Mutating a minibinder against a DUF2958 domain

The target was a DUF2958 domain-containing protein from Atopobiaceae.

Target sequence: MQERLIPDEVAATIPALGATEECEAPLAAVHLFTPAGGWDWYLTEYDPETGEAFGLVRGIETEWGYFSVSEMEGLNCSRGASLVERDLHFAPRPAREFE

Starting binder sequence: KARTRILLFVASILRRIRRDGLDEEDAKNIIRFTLAQLISFIARRAARRLSKRADRRLYRREYIAEIIEKTNKAKNLEELLELTNEIVRLIERQ

All structures and binding effects described here were predicted by computation, and none was measured.

In round 1, the model suggested that R57Y with R60T, both in the binder's third helix, left affinity lower than before. Y57 still lay against target L17, E52 and Y66, but offered E52 only a hydrogen bond where arginine had formed a salt bridge. The short T60 gave up a salt bridge to target E71 and most of its contact with Y66 and F67. Removing positive charge from this acidic surface may have been the cost, though neither mutation was tested alone. The starting sequence remained the working design.

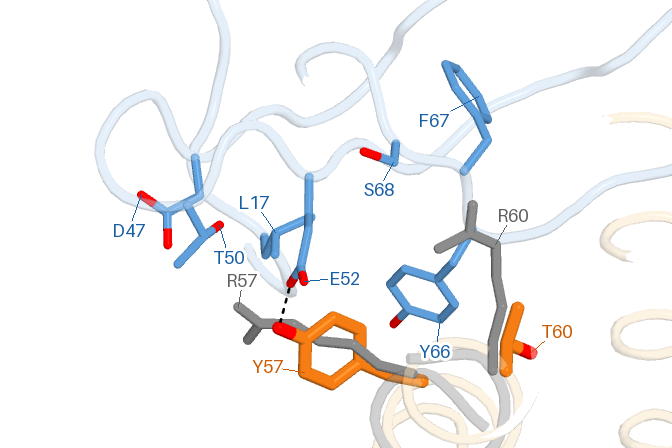
R57Y and R60T near target E52, Y66 and F67, with old side chains in gray, new ones in orange and target residues in blue. In every panel, a dashed line is a polar contact in that particular model; the text counts only contacts that most of the models share.

Introducing F9E, R53I, R57I and I64H in round 2 sharply lowered the predicted affinity. No reliable bound structure emerged, so only the old contacts offered clues. Binder F9, in the first helix, had rested on target W39, a poor neighbor for a carboxylate. Binder R53 and R57 had paired with target E45 and E52, which isoleucine cannot do, while I64 had only grazed the target. The set was discarded.

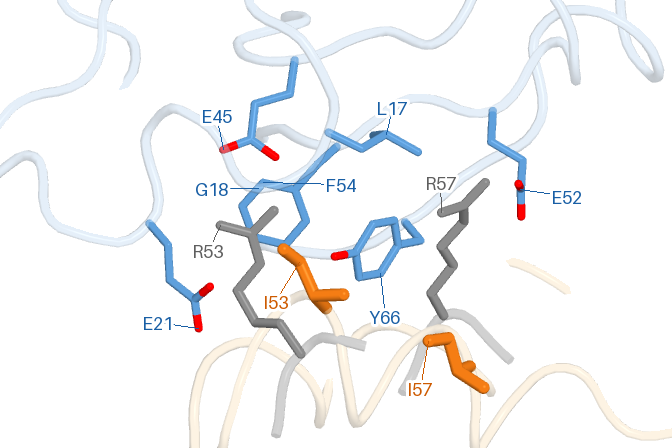
R53I and R57I laid onto the earlier pose, near target E45, E52, F54 and Y66.

With A2E, F9N, F41L and R57Q, round 3 gave a binder expected to bind far worse. The model could not place it with confidence. Binder F9 had covered target W39, and F41, in the second helix, had covered I60, E61 and E63. Losing both rings along with the charge of R57 offered a plausible explanation, since A2 had scarcely reached the target. None was kept.

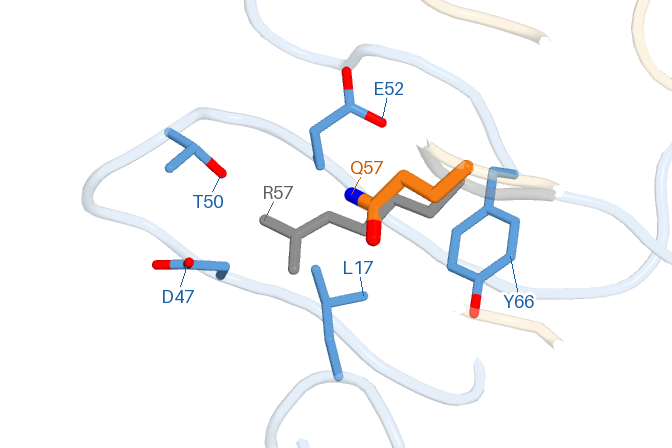
R57Q near target L17, D47, E52 and Y66.

In round 4, I6G, D26E, R53Q and R57K were flagged as probably binding much more loosely than the working design. Again the binding geometry was uncertain. Glycine removed the binder side chain that met target I60 and may have loosened the first helix. Binder D26 had hydrogen-bonded to target S78, and Q53 lacked the charge to pair with target E45, although K57 stayed positive. The blame could not be divided, and all were dropped.

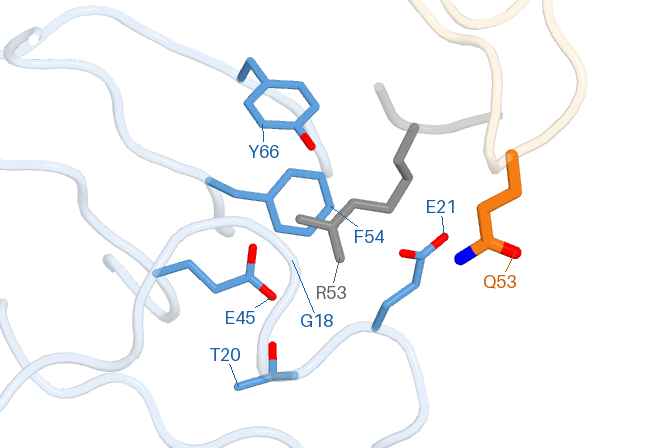
R53Q laid onto the earlier pose, near target E21, E45, F54 and Y66.

Round 5 evaluated S40F, F41K and R60N, and the prediction was strongly unfavorable, with no dependable model of the complex. A bulky ring replaced the small binder serine beside target Y66, lysine replaced the ring against target I60, and asparagine removed the salt bridge to target E71. Crowding or lost contact could each have contributed. The working design was unchanged.

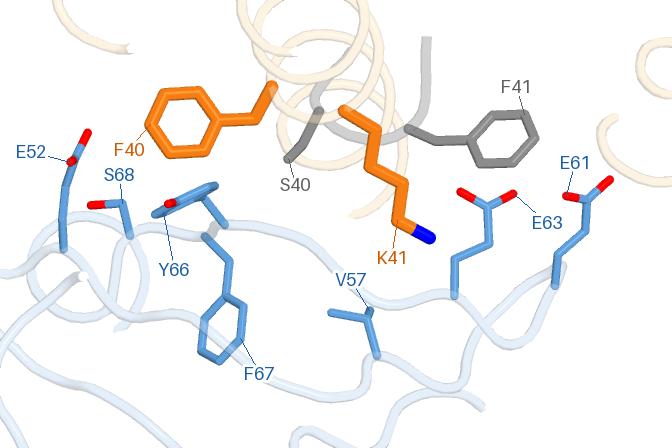
S40F and F41K near target E61, E63, Y66 and F67.

In round 6, S40Q made predicted binding stronger. Serine, in the binder's second helix, had only brushed target Y66. Glutamine reached F67 and S68, hydrogen-bonding to the S68 backbone and to E71. Its length and amide group apparently suited polar partners that serine could not reach. Binder R60 meanwhile lost its bond to the target Y66 backbone and gained a salt bridge to E52. S40Q entered the working design.

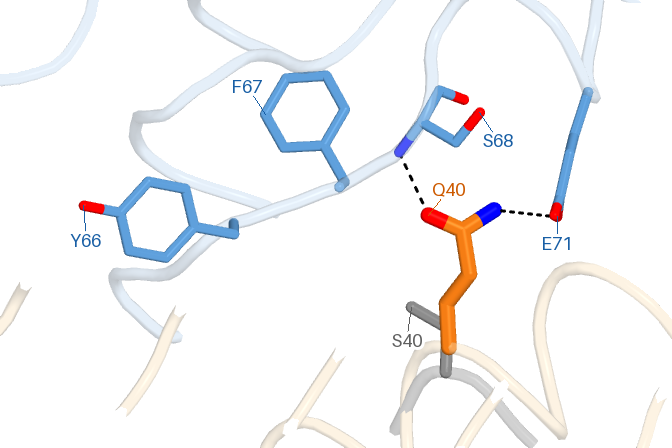
S40Q near target Y66, F67, S68 and E71.

The model suggested in round 7 that R60K left affinity far lower than before. Binder R60 had paired with target E52 and leaned on Y66, whereas the lysine variant had no trustworthy placement. Lysine keeps the charge but lacks arginine's flat guanidinium group, yet the contacts did not explain so large a loss. Arginine was retained.

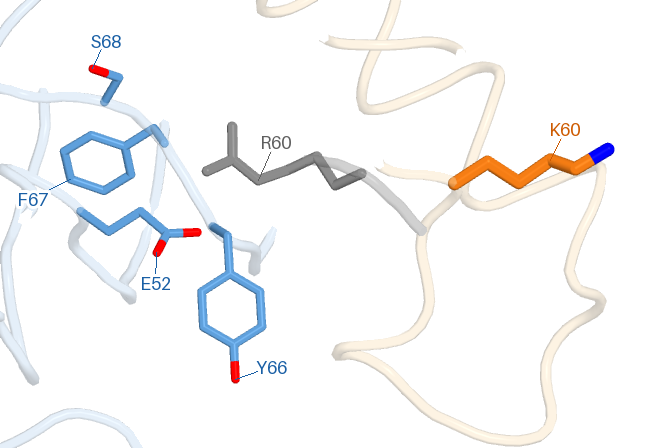
R60K laid onto the earlier pose, near target E52, Y66 and F67.

Introducing A2V, R5A, N29T and F41Y in round 8 raised the predicted affinity. Binder V2 made fuller contact with target I60, and A5 still touched it despite losing arginine's backbone hydrogen bond. T29 traded a bond to the target N76 backbone for contact with L75 and C77. Y41 preserved the ring against target I60, E61 and E63. Added nonpolar contact may have outweighed the lost hydrogen bonds, but no single mutation could be credited. All were carried forward.

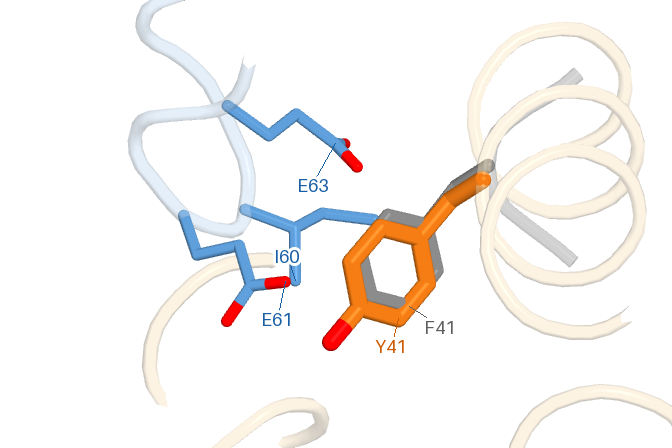
F41Y near target I60, E61 and E63.

With D20S, L38P and R60M, the binder of round 9 was expected to bind far worse, and its position on the target was unresolved. Binder D20 had touched target R79, L38 had touched I60, and R60 had paired with E52. Proline was a natural suspect because it interrupts backbone hydrogen bonding within a helix, here the binder's second, but its effect was not isolated. The set was dropped.

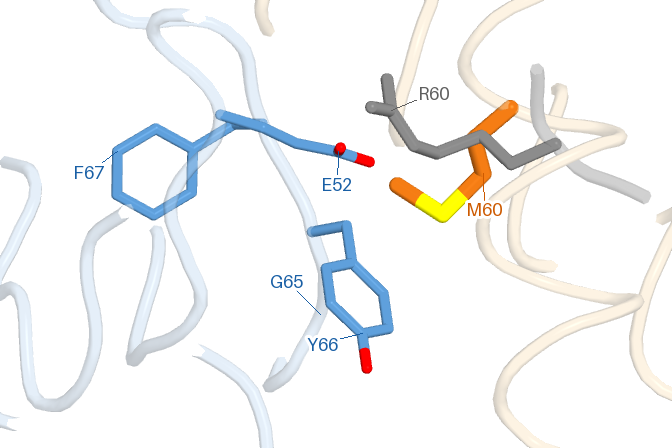
R60M laid onto the earlier pose, near target E52, Y66 and F67.

In round 10, F9W, Y41R and R48F were flagged as probably binding much more loosely. No convincing complex was obtained. Tryptophan may have been too large for the space binder F9 occupied beside target T34, G37 and W39. R41 removed the ring against target I60, and F48 could not replace arginine's salt bridges to target E61 and E63. None was adopted.

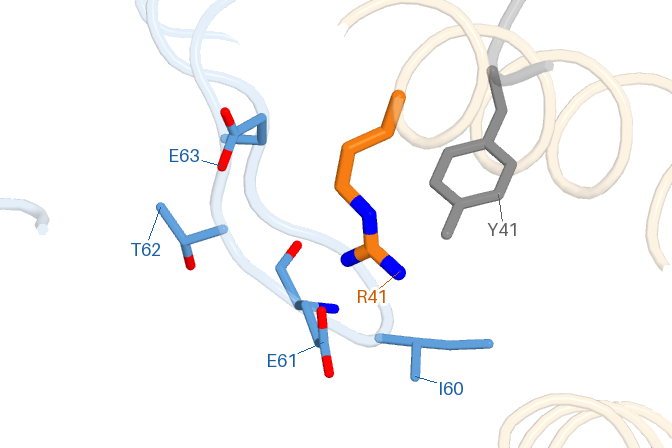
Y41R near target I60, E61 and E63.

Round 11 evaluated I6T with Q37L, and the predicted effect was about neutral. Binder T6 lost isoleucine's contacts with target W39 and I60. L37, in the second helix, touched both target W39 and W41, where glutamine had met only W39. The gain and loss may have cancelled, or both may have mattered little. The working design stayed as it was.

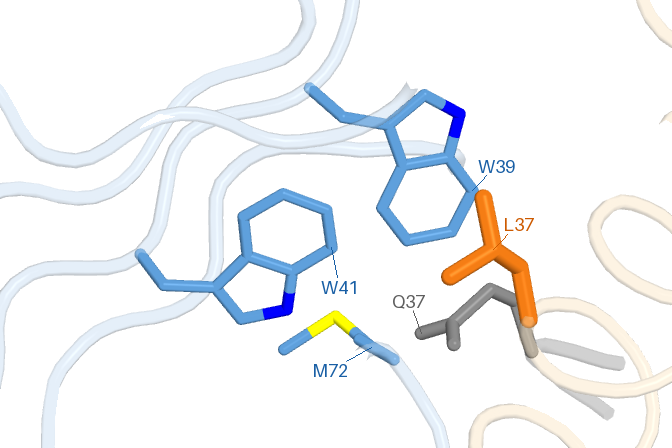
Q37L near target W39, W41 and M72.

In round 12, I13T, D26E, I30L and R60V made predicted binding stronger. Binder T13 withdrew from target A36 and L83, E26 lost the hydrogen bonds to target S78, and L30 remained marginal. V60 kept contact with target Y66 but gave up F67 and the salt bridge to E52. Elsewhere, binder F9 reached target I60, binder A36 met E71, and binder R45 paired with E61. The mutated residues mostly lost contacts, so these did not explain the gain, but they showed that position 60 could do without a charge in this setting. All were kept.

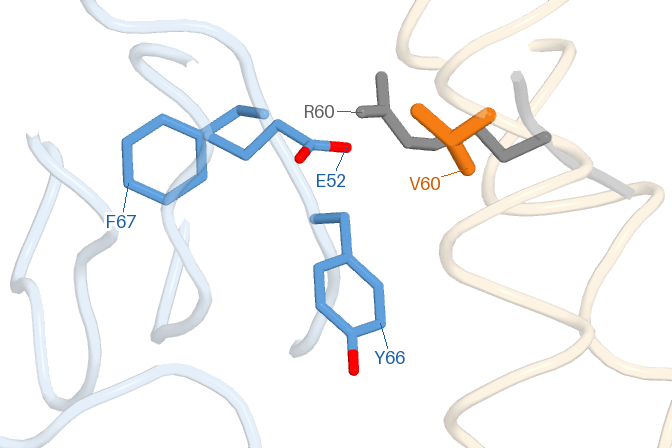
R60V near target E52, Y66 and F67.

The model suggested in round 13 that T29F with T71V left affinity lower than before. Binder T29 had by then settled against target L83, whereas F29 lay against R79, perhaps because the ring was too large for the same spot. Binder position 71 had no lasting target contact in either form, though an indirect effect was possible. Both threonines were retained.

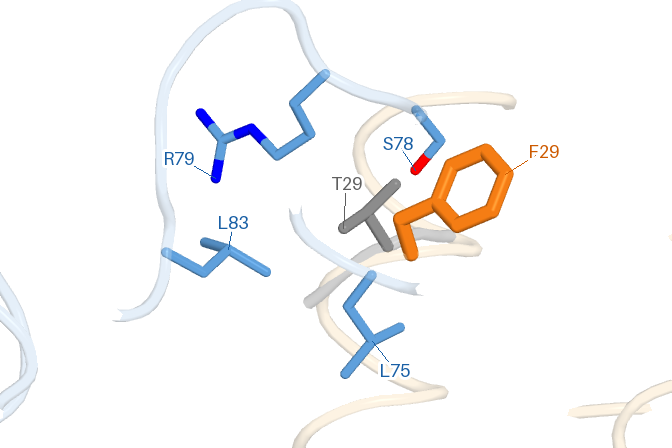
T29F near target L75, R79 and L83.

Introducing R53M in round 14 greatly lowered the predicted affinity and left no credible bound structure. From the binder's third helix, R53 had lain against target E21 and F54, formed a salt bridge with E45 and hydrogen-bonded to Y66. Methionine is long but lacks the charged, hydrogen-bonding tip. This single mutation implied that the tip mattered, consistent with the losses in variants carrying isoleucine or glutamine here. R53 stayed.

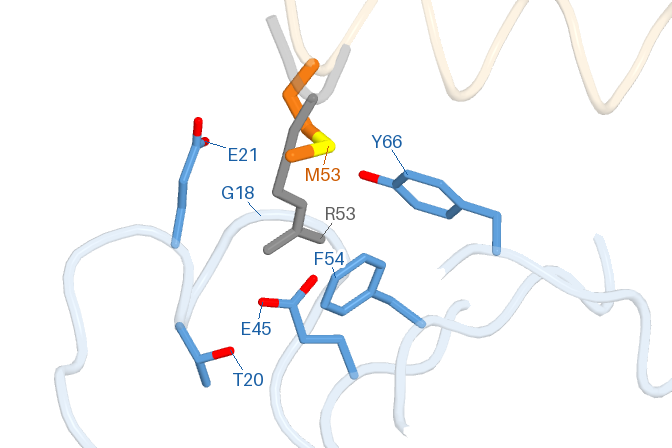
R53M laid onto the earlier pose, near target E21, E45, F54 and Y66.

With F33I, the binder of round 15 was expected to bind far worse. F33, in the second helix, had filled a largely hydrophobic site formed by target T34, W39, W41, L75 and L83. Isoleucine reached only the leucines. Hydrophobicity alone was apparently insufficient, and the site seemed to need the breadth of the ring. F33 was retained.

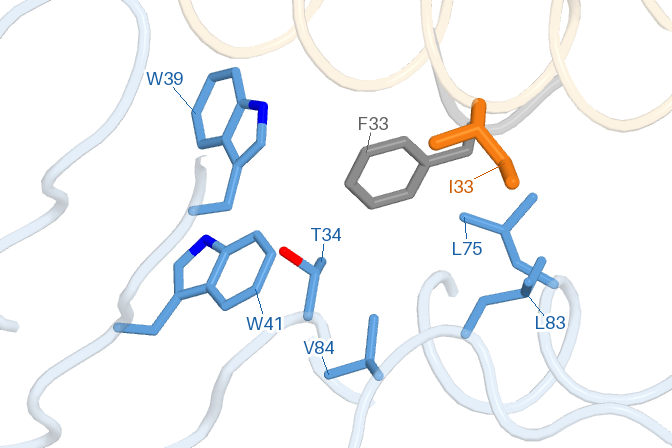
F33I near target T34, W39, W41, L75 and L83.

In round 16, A36L with I64V was flagged as probably binding more tightly. Binder L36 kept alanine's contact with target E71 and extended to M72, while V64 lost touch with target S68. Binder T29 and F33 gained contacts with target L75 and M72, respectively, and binder E26 paired with R79. Fuller packing against the target helix was a likely reason, although A36L was not tested alone. Both joined the working design.

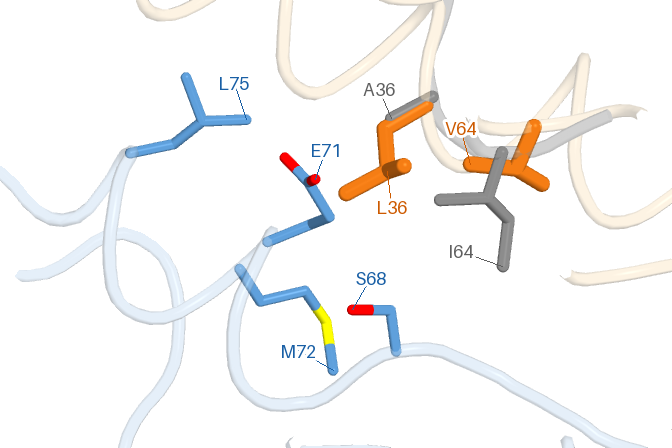
A36L and I64V near target S68, E71, M72 and L75.

Round 17 evaluated K1S, I6T and L50F, and the prediction was favorable. Binder positions 1 and 50, both in loops, had no persistent target contact before or after, and T6 largely withdrew from target I60. Binder F9 regained target I60, R16 reached target A36, and Q37 met target W41 as F33 left it. The gain may have been indirect, since the mutated residues' own contacts did not account for it. All were kept.

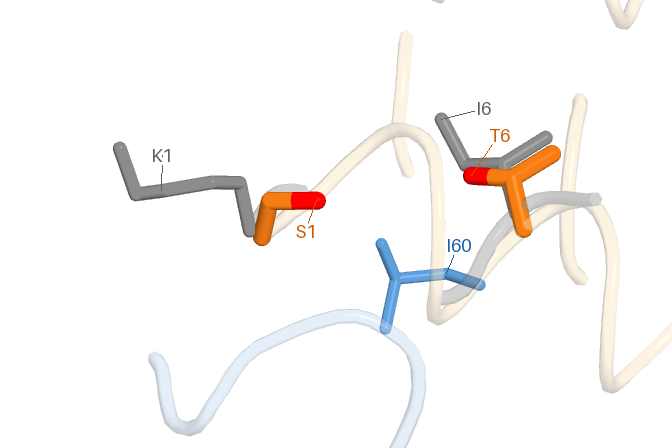
I6T and K1S, shown with target I60.

The design from round 17 was the best overall, with a confidently modelled interface and predicted binding far better than at the start.

Final binder sequence: SVRTATLLFVASTLRRIRRDGLDEEEAKTLIRFTLLQLIQYIARRAARRFSKRADRRLYVREYVAEIIEKTNKAKNLEELLELTNEIVRLIERQ

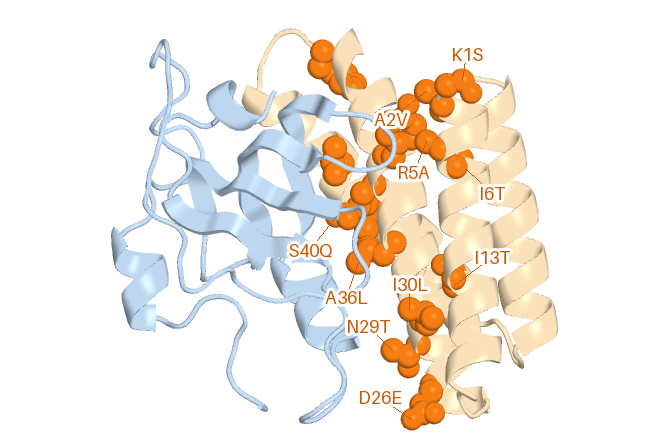
The final complex, with the target in pale blue, the binder in pale orange and side chains that differ from the start as orange spheres.

The predictions favored a binder that covered this target's hydrophobic patches and met its acidic residues with arginines. Single mutations gave the clearest evidence: a broad aromatic ring at binder position 33 near target L75 and L83, arginine at 53 for target E45 and Y66, and glutamine at 40 to reach the target S68 backbone. Less directly, they favored phenylalanine at binder position 9 against target W39, leucine at 36 against M72, and leucine at 38 with phenylalanine or tyrosine at 41 against I60. Binder R44 and R48 paired with target E63, and R57 and R61 with target E52, though their individual contributions were not isolated.

The predictions argued against shrinking binder F33 or removing the charge of R53 and, more tentatively, against replacing R57, losing the ring at 9 or 41, adding bulk at 29 or placing proline in the second helix. Binder position 60 followed no simple rule: lysine alone was strongly disfavored, yet valine against target Y66 was part of the best design.